# Shaping an antibody against a Sulfuricurvum endonuclease

How does an antibody grip a surface that is both greasy and polar? This site on an endonuclease from Sulfuricurvum mixes helices, strands and the end of the chain. Its nonpolar side chains favor burial, while its polar groups give up water only at a price.

The target sequence: MKSSEKAYTLYILKCSDDTYYTGIAVDIEKRLNEHNTSEKGAKYTRSRRPVILMYSETCTDKSTALKRELAIKRMKRAQKEALWTCG

The starting antibody Fv: VH: EVQLVQSGAEVKKPGASVKVSCKASGYTFTDHPMHWVRQAPGQGLEWIGGILPKYGIPYYRRKFQGRVTMTADTSTSTVYMELSSLRSEDTAVYYCARLEIIKSRPSFFFDYWGQGTLVTVSS VL: DVQVTQSPSSLSASVGDRVTITCRSSQSLSSIISYILLSWYLHKPGKAPQLLIYDVSTRASGVPDRFSGSGSGTDFTLTISSLQPEDFATYYCLQRSVGQRTFGQGTKVEIK

The predicted pose of the binder on its target:
Amino acid sequence: MKSSEKAYTLYILKCSDDTYYTGIAVDIEKRLNEHNTSEKGAKYTRSRRPVILMYSETCTDKSTALKRELAIKRMKRAQKEALWTCG
Amino acid sequence: EVQLVQSGAEVKKPGASVKVSCKASGYTFTDHPMHWVRQAPGQGLEWIGGILPKYGIPYYRRKFQGRVTMTADTSTSTVYMELSSLRSEDTAVYYCARLEIIKSRPSFFFDYWGQGTLVTVSS
Amino acid sequence: DVQVTQSPSSLSASVGDRVTITCRSSQSLSSIISYILLSWYLHKPGKAPQLLIYDVSTRASGVPDRFSGSGSGTDFTLTISSLQPEDFATYYCLQRSVGQRTFGQGTKVEIK
């Protein structure tokens, strides 16, 4: 059941230079479009288009999503890849 | 030729554990994740989890978190799945399945499967 | 979580019939992922599952031409253009689009 707190999606993108970008968003479809087409996309991804969604998971609130984002950013490449190849 | 050969059938009592092995041959073991899928009698296929053998990194379906452990032994090219606190509903055929990855795009699928291991849990 | 529902649950058909099996996801797969990660597997009693189709419509190596896959959004189909005696089996779709791998519940194809 959705509460007054917004659910956040934690996501990982593959960039055109074969690097990964981790972020959070309330509306993943809108955010992915921004990364690929808009000036509102992140600086990192704007220069590395197109970007491809590789992984996502829902978090119950922003605090949880931010903690998860930080944890994923500390992962080595193989650990990130295991999220979608093994998860 | 790729082959996945699993250990033999097991009969267990409720509360016990079972460890099923899957020995791979015919390819570079560390290049491919290995997954486990089961089928209970009269039921469909159910994904359990997967492991990246090179680094020993496993991921489990939430339903099994806390009861399943997956490990890999690169020296013998073997993946193990251990399921603990067995219940009668864990009676199933357990399959290992190799994940193929197409590097040029994010494409993943189970191309080779083991022959299956029947695990029977009965009082 | 994305859920996948197959229809029908079972069917009976004659050799030579055209058979269509549907896999419907609880949310659009096309709008979330650039590549649709939907595959089809065949499973016969006493045998290991066998890959038929991956990426919606690509036949795996050695799979006969009579098997084809199609679809987008929420609706995907596996078609067997001319059913053969060896095709009686249970068919499963598998999605891996966002987050988690989810099998459909299966469609049993029986030969009349």

HC and LC mark the antibody's heavy and light chains, and numbering runs sequentially along each chain shown. All structures here are computed rather than measured, so every effect on binding is a prediction.

At the start, the heavy chain mostly covers target A78 through G87, while LC R96 and LC R101 hydrogen-bond to backbone near the target's end. This design is our first running best.

## 1. HC 52 and LC 32

What happens with L to Y at HC position 52 and I to F at LC position 32? Predicted affinity holds about level, and the running best stays.

Both original residues only graze the target. The CDR-H2 tyrosine now rests against target C86, and the CDR-L1 phenylalanine against target N33. Extra contact, evidently, need not bring a predicted gain.

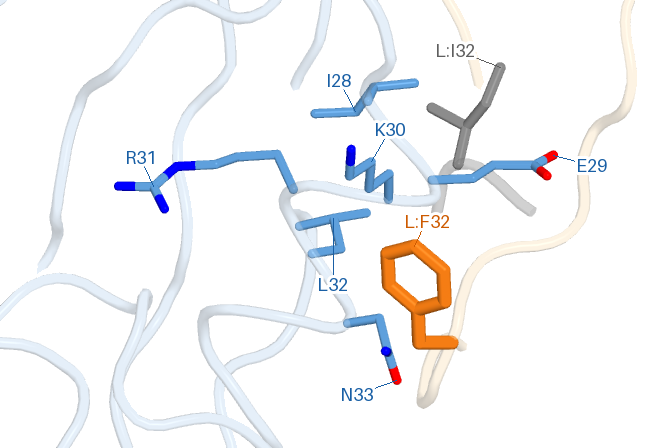
I to F at LC position 32 near target E29, L32 and N33, with the old binder laid onto the new pose (old side chain gray, new orange, target blue). In every panel, a dashed line is a polar contact in that particular model; the text counts only contacts that most of the models share.

## 2. HC 50 and HC 106

How about G to E at HC position 50 with P to N at HC position 106? Predicted affinity falls sharply.

In CDR-H2, HC G50 pairs its backbone with that of target C86, and in CDR-H3, HC P106 lies against target M54. The mutant cannot be placed reliably. Glutamate may crowd a close backbone approach, though either substitution could be responsible.

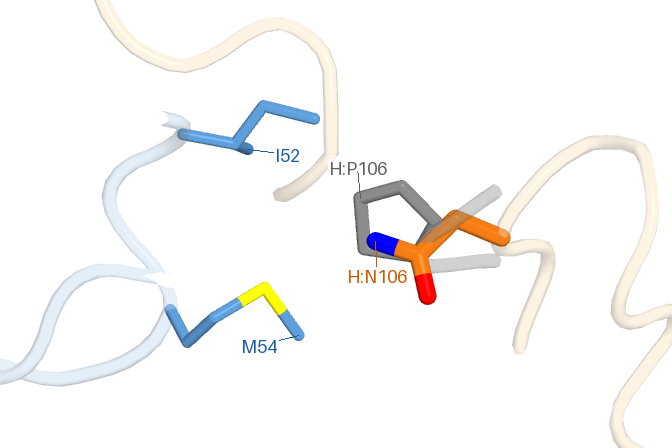
P to N at HC position 106, laid onto the earlier pose beside target I52 and M54.

## 3. HC 57 and HC 99

What follows from I to V at HC position 57 and L to H at HC position 99? A large fall in predicted affinity.

HC I57 in CDR-H2 covers target Q79 and A82, while HC L99 in CDR-H3 meets target T85. With no dependable structure for the mutant, we can only infer that a shorter side chain, a more polar one, or both spoil this packing.

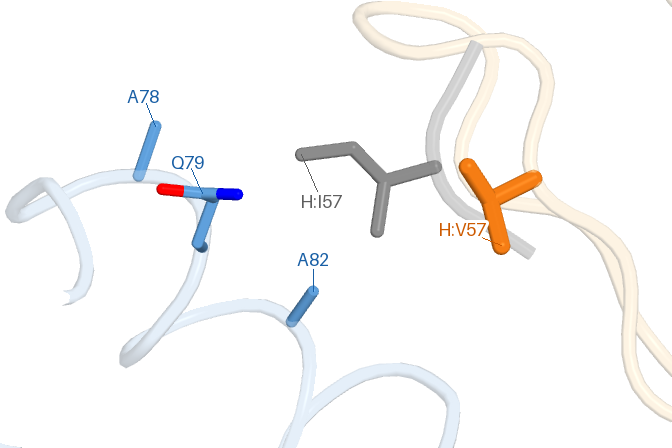
I to V at HC position 57, with target A78, Q79 and A82.

## 4. LC 37 and LC 97

What do L to R at LC position 37 and S to N at LC position 97 bring? Predicted affinity rises sharply, and this mutant becomes the running best.

Neither original residue holds a steady contact. Now LC R37 in CDR-L1 hydrogen-bonds to the backbone of target L53, and the backbone of LC N97 in CDR-L3 bonds to target S56. Satisfying polar groups along this strand plausibly explains the gain, though the credit cannot be divided. Nearby, HC F108 gains packing with target M54, and LC R96 trades its bond to the target's W84 backbone for one at M54.

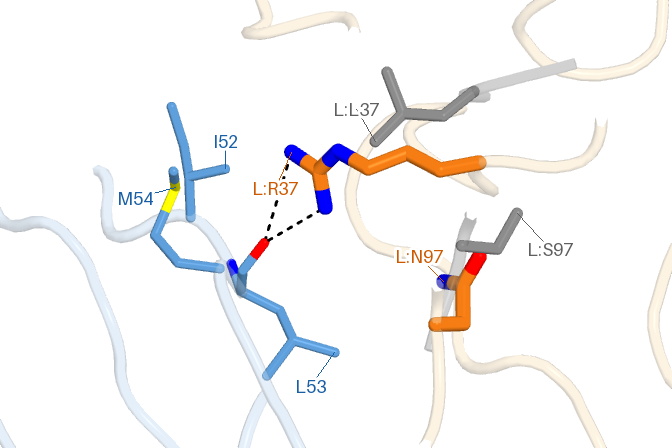
L to R at LC position 37 and S to N at LC position 97, with target I52, L53 and M54.

## 5. LC 32 and LC 96

Where do I to H at LC position 32 and R to W at LC position 96 lead? Predicted affinity falls steeply.

The histidine engages target L53 and S56, where isoleucine has no lasting contact. But the CDR-L3 tryptophan replaces arginine's bond to target M54 and packing on W84 with a bond to W84's backbone. LC N97 also loses a bond to target S56, so disruption along the strand may outweigh the additions.

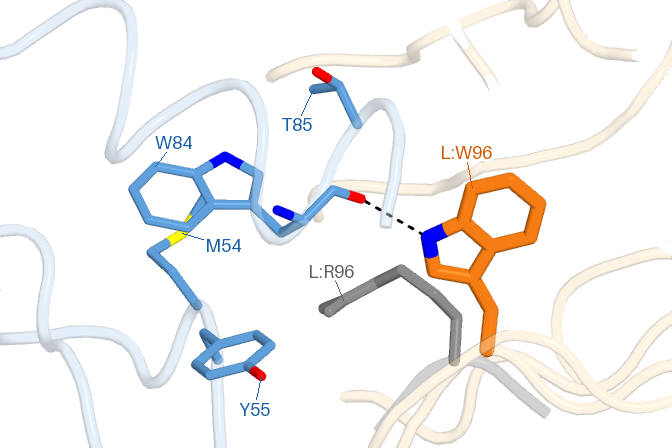
R to W at LC position 96, with target M54, Y55, W84 and T85.

## 6. HC 52 and HC 105

What about L to N at HC position 52 and R to G at HC position 105? Predicted affinity rises, and both substitutions join the running best.

These positions remain peripheral: HC N52 skims target C86, as leucine does, and HC G105 in CDR-H3 skims target I52, as arginine does. Elsewhere, LC S31 gains a backbone hydrogen bond to target E29. The local contacts do not explain the improvement.

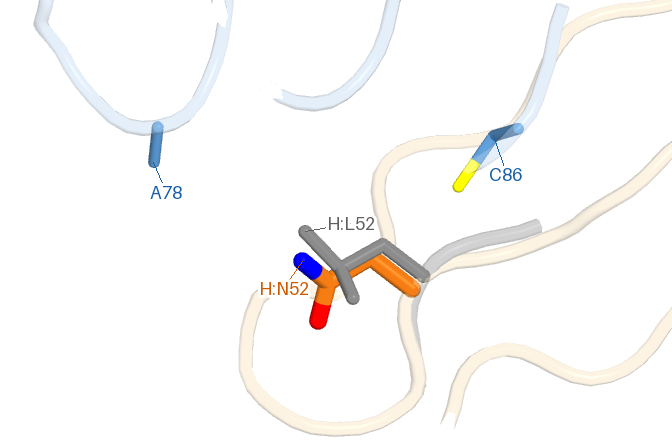
L to N at HC position 52, with target A78 and C86.

## 7. LC 31 and LC 98

How do S to K at LC position 31 and V to P at LC position 98 fare? Predicted affinity falls a long way.

Lysine loses serine's hydrogen bonds to target E29. Proline settles against target Y55, whereas valine only brushes S56 through T58. Because proline restricts the backbone, it may distort CDR-L3 beside the strand. Some heavy-chain packing disappears too.

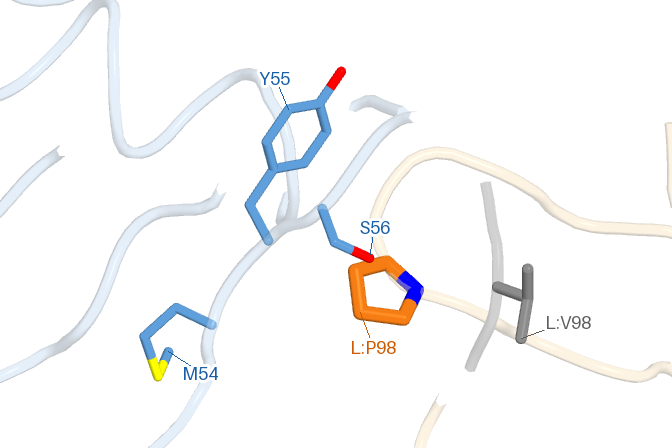
V to P at LC position 98 near target M54, Y55 and S56, with the old binder laid onto the new pose.

## 8. HC 99 and LC 100

What would you expect from L to S at HC position 99 and Q to Y at LC position 100? The fall in predicted affinity is large.

In the running best, HC L99 sits against target T85, and LC Q100 against target G87. No trustworthy pose emerges for the mutant. Serine could leave a gap, or tyrosine could crowd the target's end.

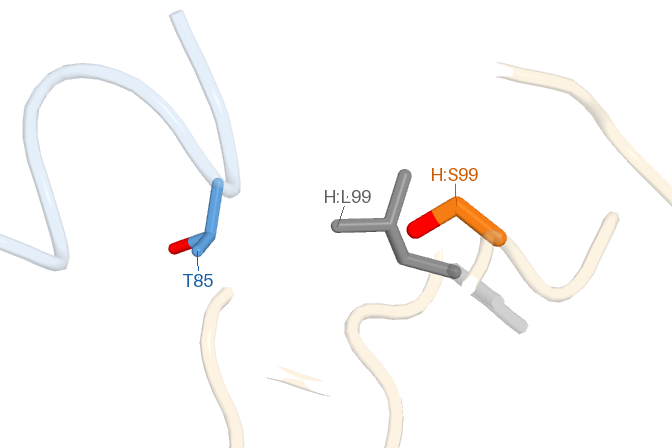
L to S at HC position 99, with target T85.

## 9. LC 31 and LC 97

And S to G at LC position 31 with N to D at LC position 97? Predicted affinity falls heavily.

Neither new residue keeps a steady contact, so LC 31's hydrogen bonds to target E29 and LC 97's to target S56 vanish. Aspartate resembles asparagine in shape, but its charge may be unwelcome on a strand carrying target E57.

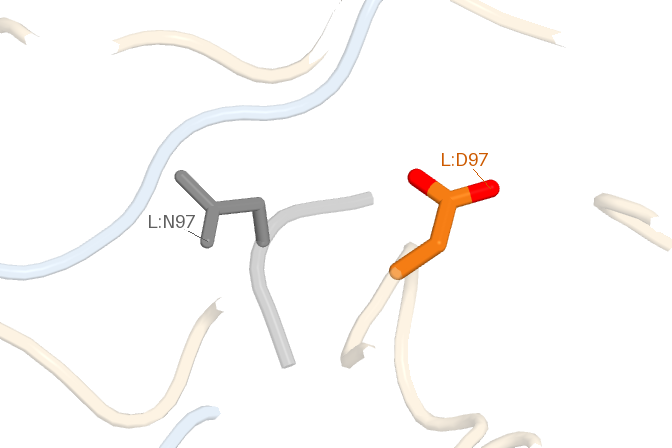
N to D at LC position 97, with the old binder laid onto the new pose.

## 10. HC 99 and HC 101

What comes of L to Q at HC position 99 and I to D at HC position 101? Predicted affinity falls far below that of the running best.

Both original CDR-H3 residues face target T85, the leucine closely and the isoleucine loosely. The mutant's placement is uncertain, but burying polar groups here may cost more hydration than the target repays.

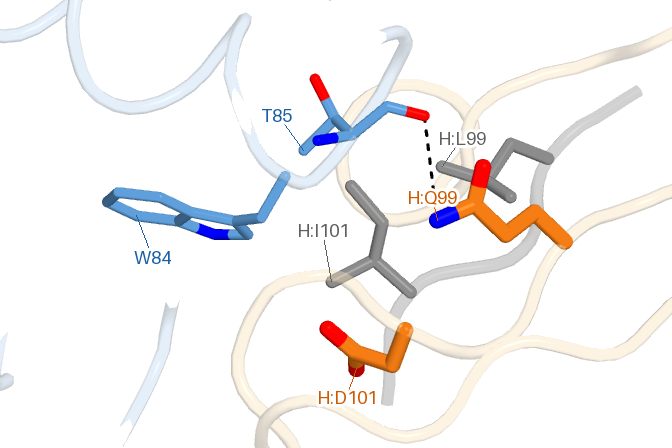
L to Q at HC position 99 and I to D at HC position 101, with target W84 and T85.

## 11. LC 96 and LC 101

What is the effect of R to F at LC position 96 and R to Y at LC position 101? Predicted affinity falls sharply.

These CDR-L3 arginines bond to target backbone, LC R96 at M54 and LC R101 at W84 and G87. Arginine is an excellent donor to carbonyl oxygens, and the rings probably cannot replace it, although no reliable mutant structure confirms this.

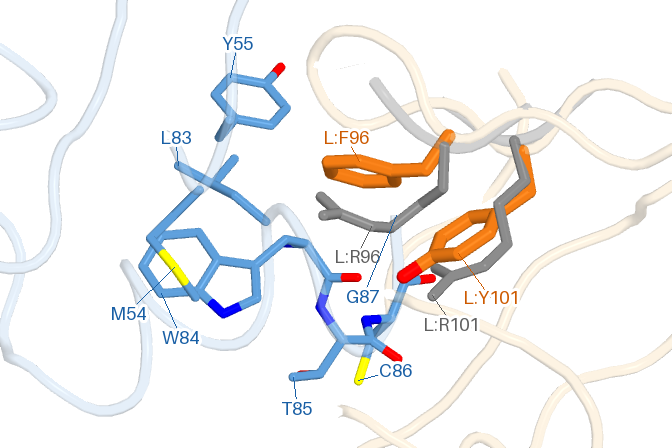
R to F at LC position 96 and R to Y at LC position 101, laid onto the earlier pose near target M54, W84 and G87.

## 12. HC 59 and LC 100

How does the design respond to Y to D at HC position 59 and Q to S at LC position 100? With a steep fall in predicted affinity.

HC Y59 in CDR-H2 spans target A82, L83, C86 and G87, but aspartate reaches only C86 and G87. Serine also retains little of glutamine's contact with target G87. Reduced coverage of the helix end is a likely cause.

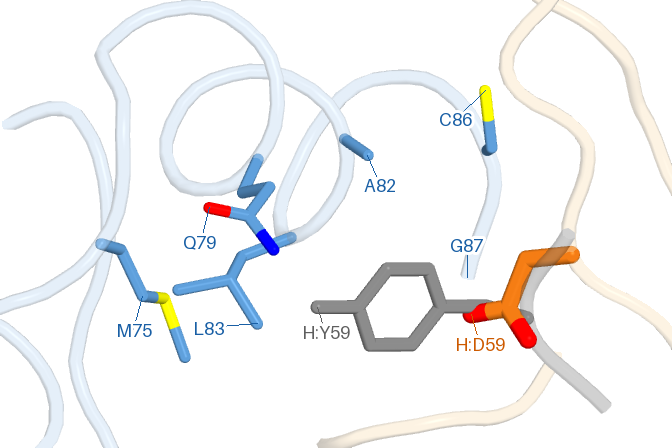
Y to D at HC position 59, with target A82, L83, C86 and G87.

## 13. HC 55 and HC 101

What of Y to N at HC position 55 and I to L at HC position 101? Predicted affinity falls.

The CDR-H2 tyrosine leans on target A78, which asparagine scarcely reaches. At HC 101, either side chain merely brushes target T85. Packing on target A82, T85 and C86 is lost elsewhere, suggesting a looser fit along the helix.

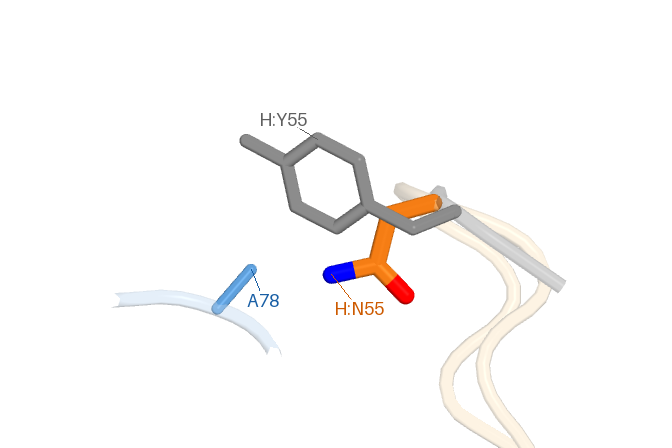
Y to N at HC position 55, with target A78.

## 14. HC 59 and LC 31

Where do Y to F at HC position 59 and S to R at LC position 31 leave us? Predicted affinity is essentially unchanged, and the running best stays.

Phenylalanine preserves tyrosine's packing on target A82, L83, C86 and G87, suggesting that the ring matters more than the hydroxyl. Arginine lies against target E29 without serine's hydrogen bonds, so those bonds appear replaceable.

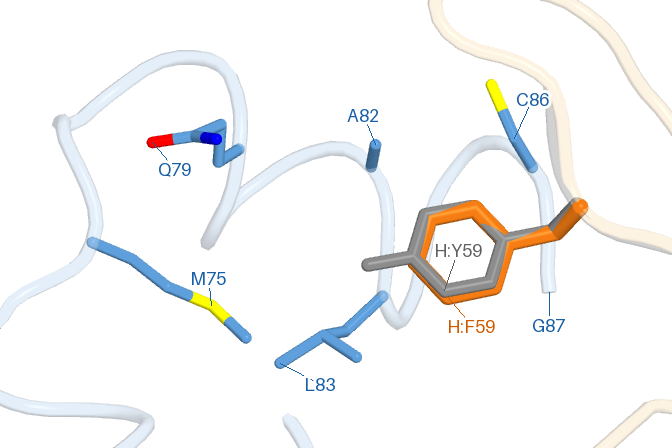
Y to F at HC position 59, with target A82, L83, C86 and G87.

## 15. HC 106 and LC 97

What results from P to G at HC position 106 and N to S at LC position 97? Predicted affinity falls greatly.

Glycine gives up proline's close contact with target M54 and may loosen CDR-H3. Serine still bonds to target S56, but asparagine's backbone-to-backbone pairing is gone. Either loss could matter.

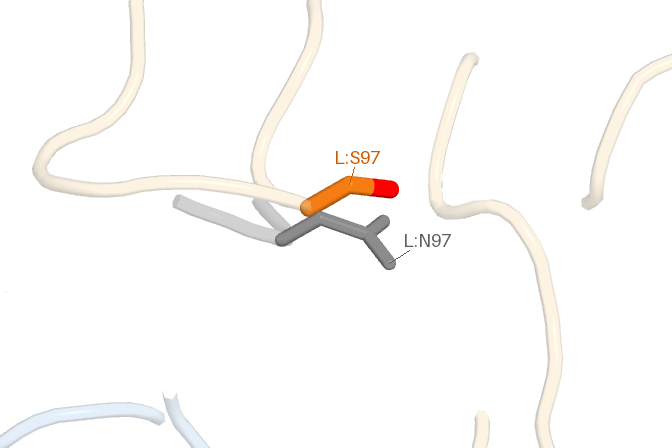
N to S at LC position 97.

## What this target asks of a binder

The best design overall is mutant 6, whose predicted affinity is far above that of the start. It carries L to R at LC position 37, S to N at LC position 97, L to N at HC position 52 and R to G at HC position 105, and its interface is modelled with confidence.

Its sequence: VH: EVQLVQSGAEVKKPGASVKVSCKASGYTFTDHPMHWVRQAPGQGLEWIGGINPKYGIPYYRRKFQGRVTMTADTSTSTVYMELSSLRSEDTAVYYCARLEIIKSGPSFFFDYWGQGTLVTVSS VL: DVQVTQSPSSLSASVGDRVTITCRSSQSLSSIISYIRLSWYLHKPGKAPQLLIYDVSTRASGVPDRFSGSGSGTDFTLTISSLQPEDFATYYCLQRNVGQRTFGQGTKVEIK

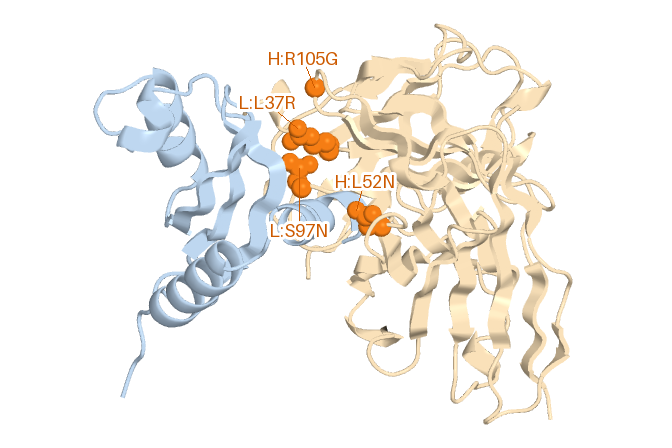
The final complex, with the target pale blue, the binder pale orange and the substituted side chains as orange spheres.

Over target A78 through G87, the predictions favor nonpolar cover: rings at HC 55 and HC 59, and aliphatic side chains at HC 57 and HC 99. HC P106 and HC F108 extend that cover to target M54. They also favor partners for the target's backbone: glycine at HC 50, arginines at LC 37, LC 96 and LC 101, and asparagine at LC 97.

They disfavor small or polar replacements at the packing positions, aromatic replacements for the CDR-L3 arginines, aspartate at LC 97 and proline at LC 98. Since the substitutions come in pairs, each preference remains an inference. Together they point toward a binder that covers the helix with nonpolar side chains and hydrogen-bonds to the strand and the chain's end.